# Tuning a minibinder against a DUF3127 protein

A tryptophan, its broad ring carried on a helix beside two leucines, was the landmark of this site on a DUF3127 domain-containing protein from Flavobacteriia. Nearby ran a strand, flanked by a basic loop and a loop bearing a phenylalanine. All structures and effects described here came from computational prediction and may not reflect real binding.

Target: MKDLLTSIKAQTSNSFSRQFTVTEPKADKTGKLKLWDLLTEIEESTSEPTKQLCSVAPEYEKHRRNVNLDKFSDAHLGDEVEILARFYPSEKRTVKLRLFVRVLKGPKRTKKVARAEYTYEAVHEKQLSKAS

Starting binder: EEPEISIRIEGNKKGNTVTITVRDKDGNLLMPEITLKDVGVDPKAKKEPKPSFKAVMEALRKQPESIRKAARAIFGPPPEELLPQ

Co-folded model of the target and the binder:
């Protein structure tokens, strides 16, 4: 099979970036970004990459098997947070989108907050349609 | 560096269940392991079920109070901007 990452890069990009500010509704009483809001922002950041993957490899449209998060530190009220998403190859019929969450502290200075991974598995259409 | 919290959301092949584990840096469960049914399933949509953080958080609202309390303590309330009032 041809390299899926090469096909994605030929259309637009293998890397996607999104930023948000930790506003008061997203913070708890101690000023920390709530875990729910962190997960929501991560999920929002998968929208464009998923559309791109499905445009070059429609067999991935129907299935996403695993979602993982490792959280290392907190973002705080007023922080500028960047989420970088990038595709990585994996085993047969599997591709991974990794998301890296960091606080932008200044020129070339960042603080690692979290890392997430979405695993997309292409499954046989016959199996999925018969289960319905 | 060890993460302070690890979350794993694993869907089965049929797409009718999702298993959630939440662990601290030592590998201890921060809440009981949860298996949810019909997470991310929309019978009128042509999409297959997809485990996601949003779908899991929505399904957790339907769990017993002890689980909802643990989830609220770990995740916080849902974001106002993403849900209808």
């Amino acid at each position: 099979m041809k390299d899926l990452l090469t096909s994605i890069k030929a259309q637009t990009s293998n890397s996607f970036s999104r930023q948000f500010t930790v506003t008061e509704p997203k913070a708890d009483k101690t000023g920390k970004l709530k875990l729910w809001d962190l997960l929501t922002e991560i999920e929002e950041s998968t929208s464009e990459p998923t559309k791109q993957l499905c445009s070059v490899a429609p067999e991935y449209e129907k299935h996403r098997r695993n979602v993982n998060l490792d959280k290392f530190s907190d973002a705080h009220l007023g922080d500028e947070v960047e989420i970088l998403a990038r595709f990585y190859p994996s085993e047969k019929r599997t591709v991974k989108l990794r998301l890296f969450v960091r606080v932008l502290k200044g020129p070339k200075r960042t603080k690692k907050v979290a890392r997430a991974e979405y695993t997309y598995e292409a499954v046989h259409e016959k199996q999925l349609s018969k289960a319905s | 560096e060890e993460p302070e919290i690890s979350i794993r959301i694993e869907g089965n092949k049929k797409g009718n269940t999702v298993t959630i584990t939440v662990r601290d840096k030592d590998g201890n469960l921060l809440m009981p392991e949860i298996t949810l049914k019909d997470v991310g399933v929309d019978p009128k949509a042509k999409k297959e079920p997809k485990p996601s953080f949003k779908a899991v958080m929505e399904a957790l609202r339907k769990q017993p109070e002890s689980i909802r309390k643990a989830a609220r303590a770990i995740f916080g309330p849902p974001p106002e901007e993403l849900l209808p009032q």

The binder's first strand paired with the target's Arg65 to Lys71, while its helices met the target's Leu35, Trp36 and Leu39. Each variant carried binder mutations made on the baseline, the best design up to that point.

## The N-terminus and the basic loop

E1M/E48Q replaced Glu1, which rested on target Phe72, and Glu48, which grazed target Lys62. Taken together, the mutations appeared binding-neutral in the prediction, and the baseline stayed. Met1 kept the Phe72 contact and Gln48 found no steady partner, so little had changed.

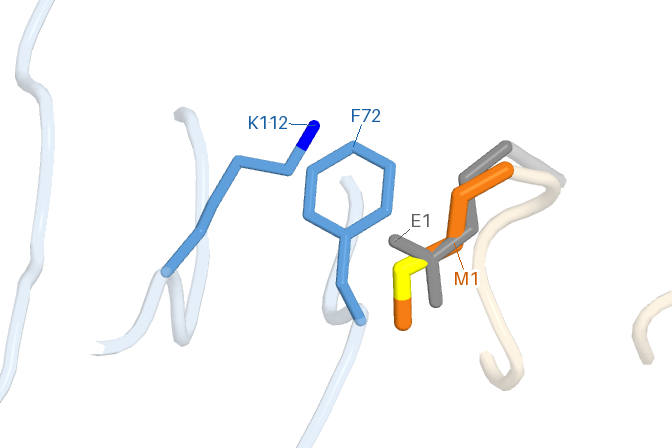
E1M near target Phe72 and Lys112, with the old side chain gray, the new one orange and target residues blue. Here and below, any dashes link polar atoms that lie close in one sampled model; the text follows the consensus of the predictions, so the two can differ.

E2K/K50D reversed two loop charges: Glu2 had brushed target Phe72, and Lys50 target Glu61 and Arg64. The variant was the stronger predicted binder and became the baseline. Lys2 still only brushed Phe72, while Asp50 lay lightly against target Lys62, His63 and Arg64. An acid plausibly suited that basic loop better, though neither mutation was tested alone.

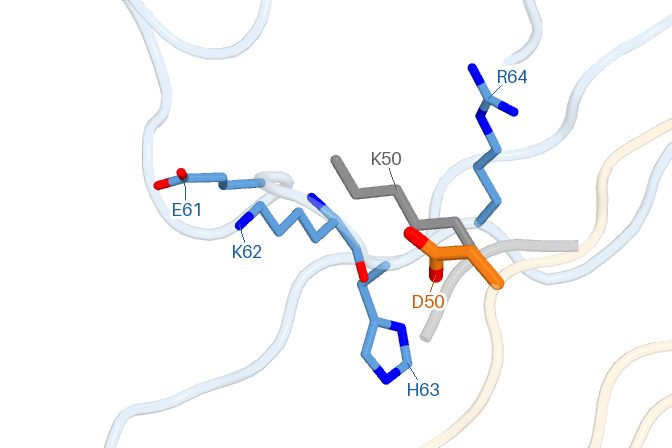
K50D beside target Glu61, Lys62, His63 and Arg64.

## The helical face and its neighbors

K2E/E48V/F53Y changed Lys2, near target Phe72, the unengaged Glu48, and Phe53, which packed against target Leu39, Glu43, Val67 and Leu69. The predicted result was poorer binding. Val48 reached target His63, but Tyr53 shifted toward target Trp36 and Thr40, losing Val67, Leu69 and its backbone hydrogen bond to Glu43. The hydroxyl may have fitted poorly among these mostly nonpolar side chains.

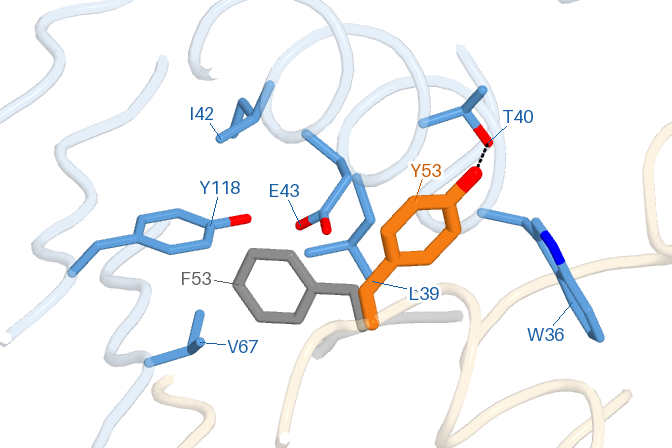
F53Y among target Trp36, Leu39, Glu43 and Val67.

P3M/F53L altered the same phenylalanine along with Pro3, which lay on target Asp70 and Phe72. Modelled affinity was lower than the baseline's. Leu53 retained most of the nonpolar contacts, but Met3 only skimmed the target, and binder Glu4 lost its backbone bond to target Lys71. A frayed strand end or the smaller side chain at 53 could have been responsible.

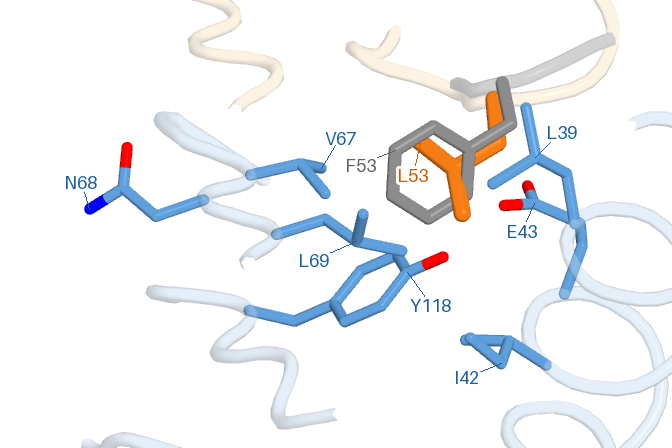
F53L among target Leu39, Ile42, Val67 and Leu69.

P3F/I5Q replaced Pro3 and Ile5, which packed against target Leu35 and Lys71. The binder's predicted hold loosened sharply. Phe3 preserved proline's contacts, whereas Gln5 kept only the backbone bond to Lys71. A polar amide was probably a poor partner for Leu35.

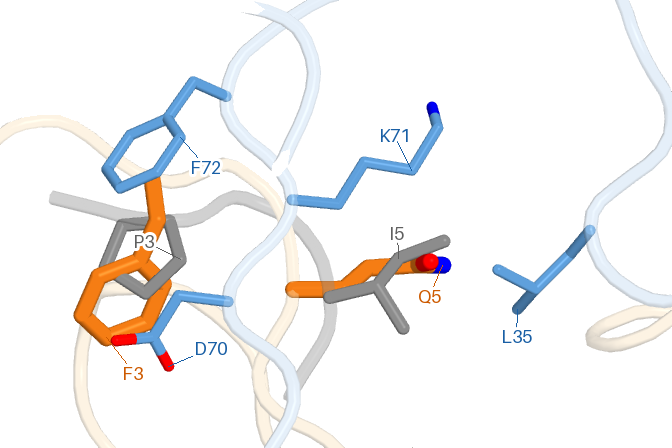
I5Q and P3F near target Leu35, Asp70, Lys71 and Phe72.

N16L/M57A/L83E changed Met57, which touched target Trp36, and two residues without steady contacts. As a set, they appeared neutral for computed binding and were not kept. Ala57 still reached Trp36, while Leu16 and Glu83 stayed unengaged, suggesting that methionine's length was dispensable.

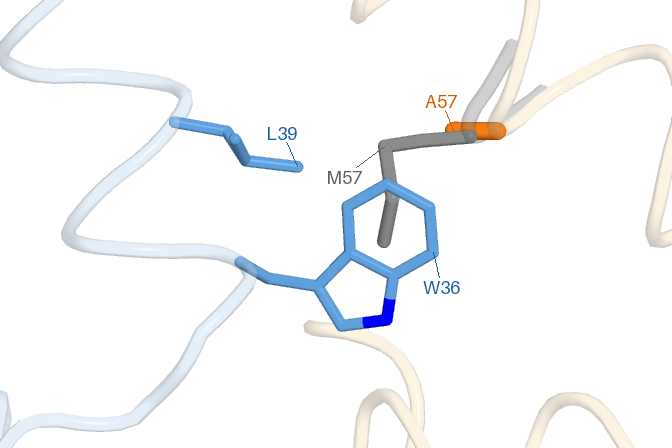
M57A beside target Trp36 and Leu39.

## Around target Arg64 and the helix

N12D/N16L/E48H altered three residues that had no steady target contact. This variant was predicted to bind more strongly and became the baseline. Asp12 and Leu16 remained unengaged, and His48 just grazed target Arg64 and Arg65. Nearby, binder Asp50 now packed on target Arg64, and binder Pro51 on target Asn66. The binder's loop may have settled more closely, but no single mutation could be credited.

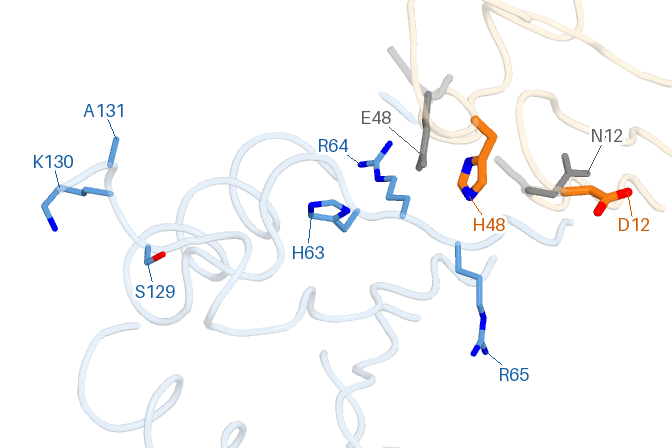
E48H and N12D, with target His63, Arg64, Arg65 and Ser129 to Ala131.

E4P/D50E/F53Y changed Glu4, bound to target Lys71 by backbone and salt bridge; Asp50, against target Lys62 and Arg64; and Phe53, now also touching target Tyr118. The prediction was poorer binding. Glu50 kept aspartate's contacts, but Pro4, with neither a backbone NH nor a charge, lost both links to Lys71. Tyr53 retained only target Leu39 and Val67. Either loss could have explained the decline.

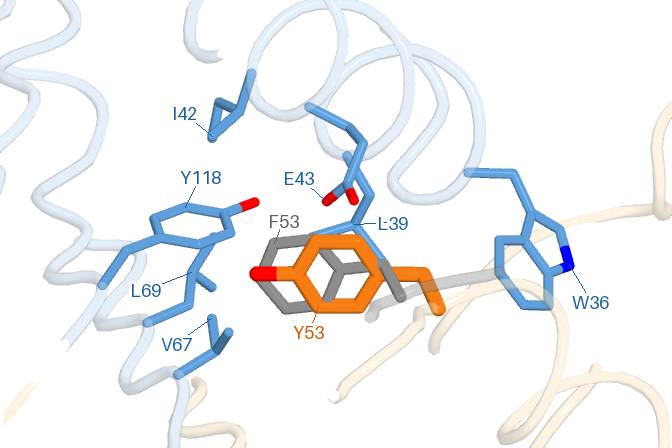
F53Y with target Leu39, Glu43, Val67, Leu69 and Tyr118.

D50F/F75Y replaced Asp50 and Phe75, which packed on target Leu35 and Leu39 and shared a backbone bond with target Trp36. Computed affinity was much lower. Phe50 lost steady contact with the basic loop, and Tyr75 merely leaned on Trp36. Removing an acid beside positive charges and adding a hydroxyl beside leucines may both have been costly.

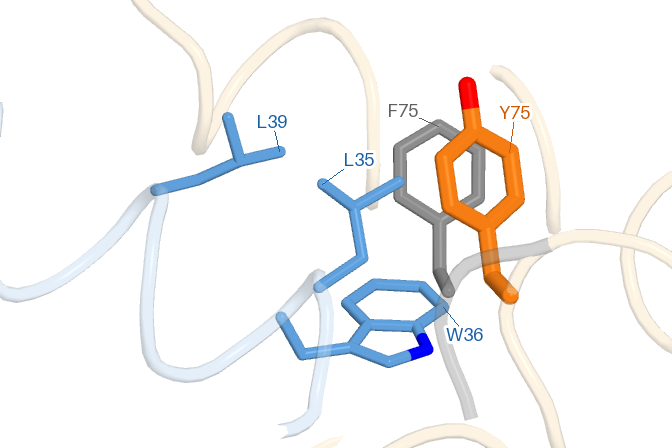
F75Y beside target Leu35, Trp36 and Leu39.

## Along the paired strands

E1D/P3Q changed Glu1, which touched target Phe72 and formed a salt bridge with target Lys112, and Pro3, on target Asp70 and Phe72. The predicted hold was essentially unchanged, so the baseline stood. Asp1 disengaged, Gln3 made only glancing contact, and binder Glu4 lost its bonds to target Lys71. These terminal contacts apparently contributed little, which cast doubt on fraying as the explanation for P3M/F53L.

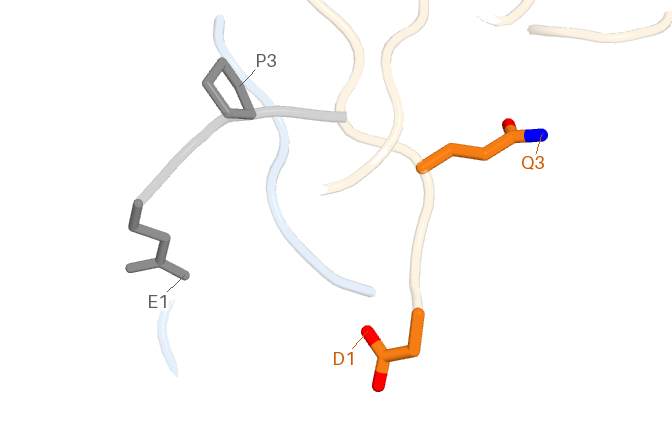
P3Q and E1D, with the old binder laid onto the new pose.

I7R/K47F/P51A replaced Ile7, packed on target Leu39 and Leu69; Lys47, hydrogen-bonded to target His63; and Pro51, spanning target Arg64 to Val67. Together they appeared to strongly disfavor binding in the model. No reliable bound arrangement emerged, leaving no new contacts to read. Forcing arginine's charge between leucines was one likely cause.

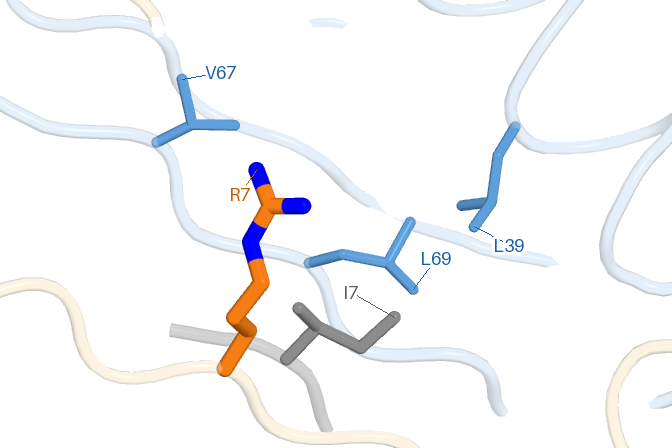
I7R laid onto the baseline's pose, with target Leu39, Val67 and Leu69.

P3A/I5M/M57F altered Pro3 and two nonpolar residues, Ile5 on target Leu35 and Lys71, and Met57 on target Trp36. The variant was the weaker predicted binder. Met5 kept isoleucine's contacts and Phe57 added target Leu39, while Ala3 made little contact. Binder Glu4 lost its bonds to Lys71, but that had been tolerated before, so the contacts did not clearly explain the result.

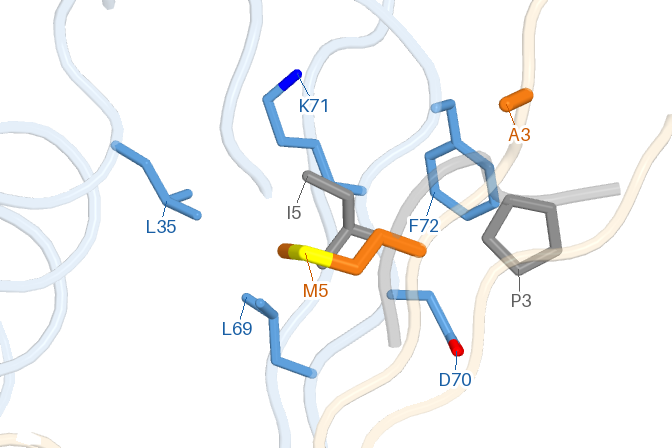
I5M and P3A near target Leu35, Leu69, Lys71 and Phe72.

I7W/R8E changed Ile7 and Arg8, which packed on target Asn68, bonded to the backbone of target Leu69 and formed a salt bridge with target Asp70. The modelled result was far poorer binding, with no dependable placement on the target. Tryptophan may have been too bulky for the space by the leucines, and Glu8 may have repelled Asp70.

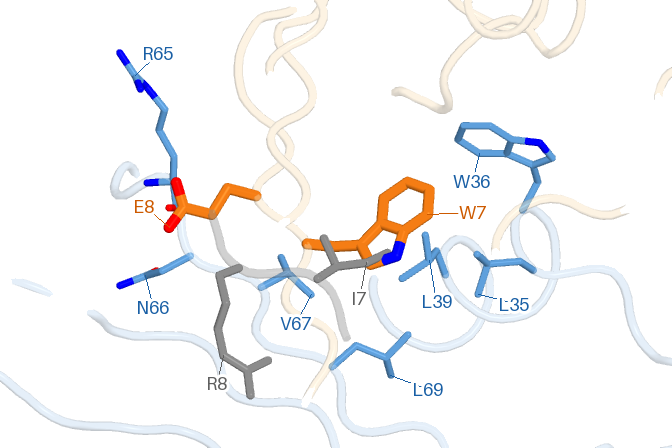
I7W and R8E with target Leu39, Asn66, Val67 and Leu69.

S6D/R8H replaced two partners of target Asp70, the hydrogen-bonding Ser6 and the salt-bridging Arg8. Predicted affinity was lower. His8 touched target Asn66 and bonded to target Asn68 but gave up the salt bridge, while Asp6 placed a negative charge beside Asp70. Attraction had probably turned into repulsion.

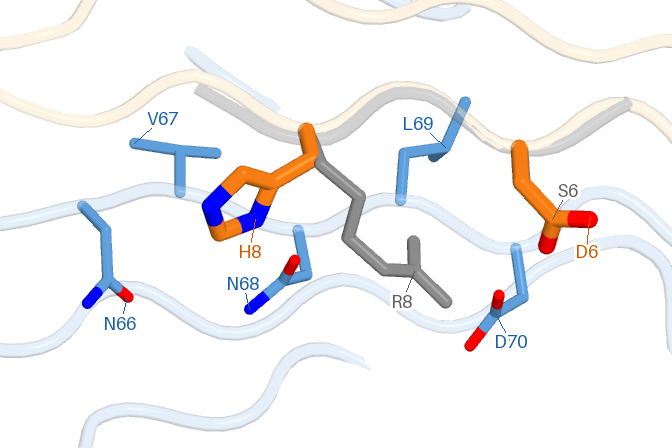
R8H and S6D opposite target Asn66, Asn68 and Asp70.

I7T/F53D/I74V changed Ile7 and Phe53, which shared target Leu39 and Leu69, and Ile74, which grazed target Leu35. The computed hold loosened drastically, and the binder could not be placed with confidence. Two polar replacements, one of them charged, had likely undermined the nonpolar center of the interface.

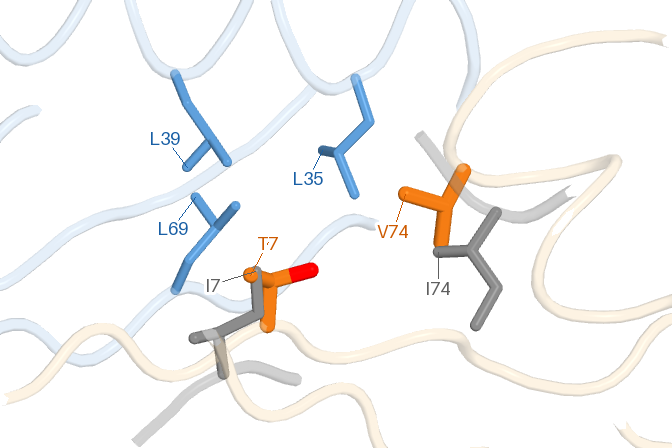
I7T and I74V with target Leu35, Leu39 and Leu69.

K2L/I5D/E10Y altered Lys2, near target Phe72; Ile5, on target Leu35 and Lys71; and Glu10, on target Asn66. The combination appeared to strongly disfavor predicted binding. Leu2 and Tyr10 made only light contact. Asp5, like Gln5, kept the backbone bond but lost the packing, again suggesting a need for a nonpolar side chain.

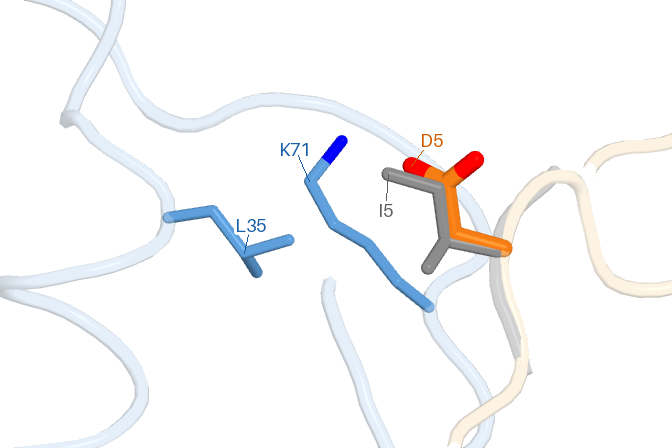
I5D beside target Leu35 and Lys71.

## The rim around target Trp36

E1N/S52T/F75L replaced Glu1, on target Phe72 and Lys112; Ser52, just touching target Glu43; and Phe75, on target Leu35 and Leu39. The variant was predicted to be neither stronger nor weaker and was not kept. Asn1 disengaged and Thr52 packed on Glu43. Leu75 lost Leu39 but touched Leu35 and Trp36 and kept a hydrogen bond to the latter, so an aromatic ring seemed optional there.

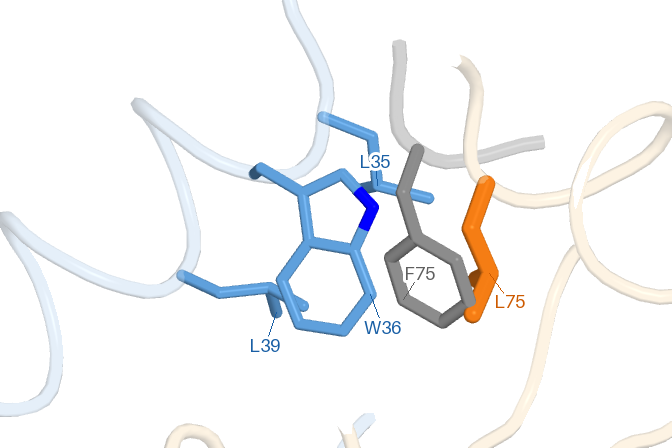
F75L beside target Leu35, Trp36 and Leu39.

## What the target wanted

The best design carried E2K/N12D/N16L/E48H/K50D and was predicted to bind far better than the start, with a confidently modelled interface.

Final binder: EKPEISIRIEGDKKGLTVTITVRDKDGNLLMPEITLKDVGVDPKAKKHPDPSFKAVMEALRKQPESIRKAARAIFGPPPEELLPQ

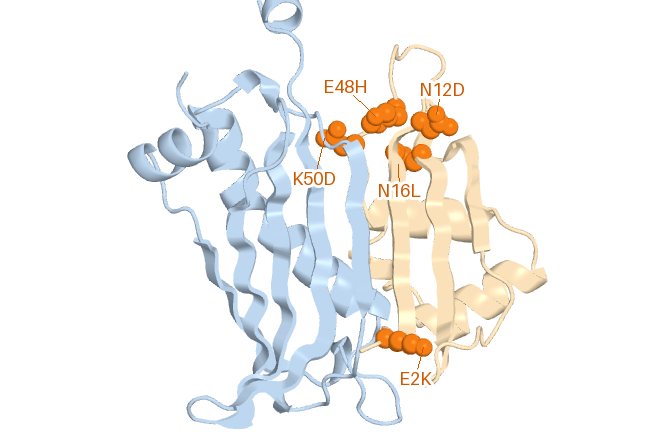
The final complex, with the target pale blue, the binder pale orange and the mutated side chains as orange spheres.

Because mutations came in groups, preferences at single positions remained inferences. The predictions favored an intact strand pairing backed by nonpolar binder residues: Ile5 against target Leu35, Ile7 and Phe53 against target Leu39 and Leu69, and phenylalanine or leucine at 75. Around that center, they favored binder Ser6 and Arg8 opposite target Asp70, and Asp50 by the target's basic loop, where His48 also accompanied a gain. Binder position 1 was permissive, and alanine was tolerated at 57.

The predictions argued against polar or charged side chains at binder positions 5, 7 and 53, tryptophan at 7, tyrosine at 53 or 75, proline at 4, and acids facing target Asp70.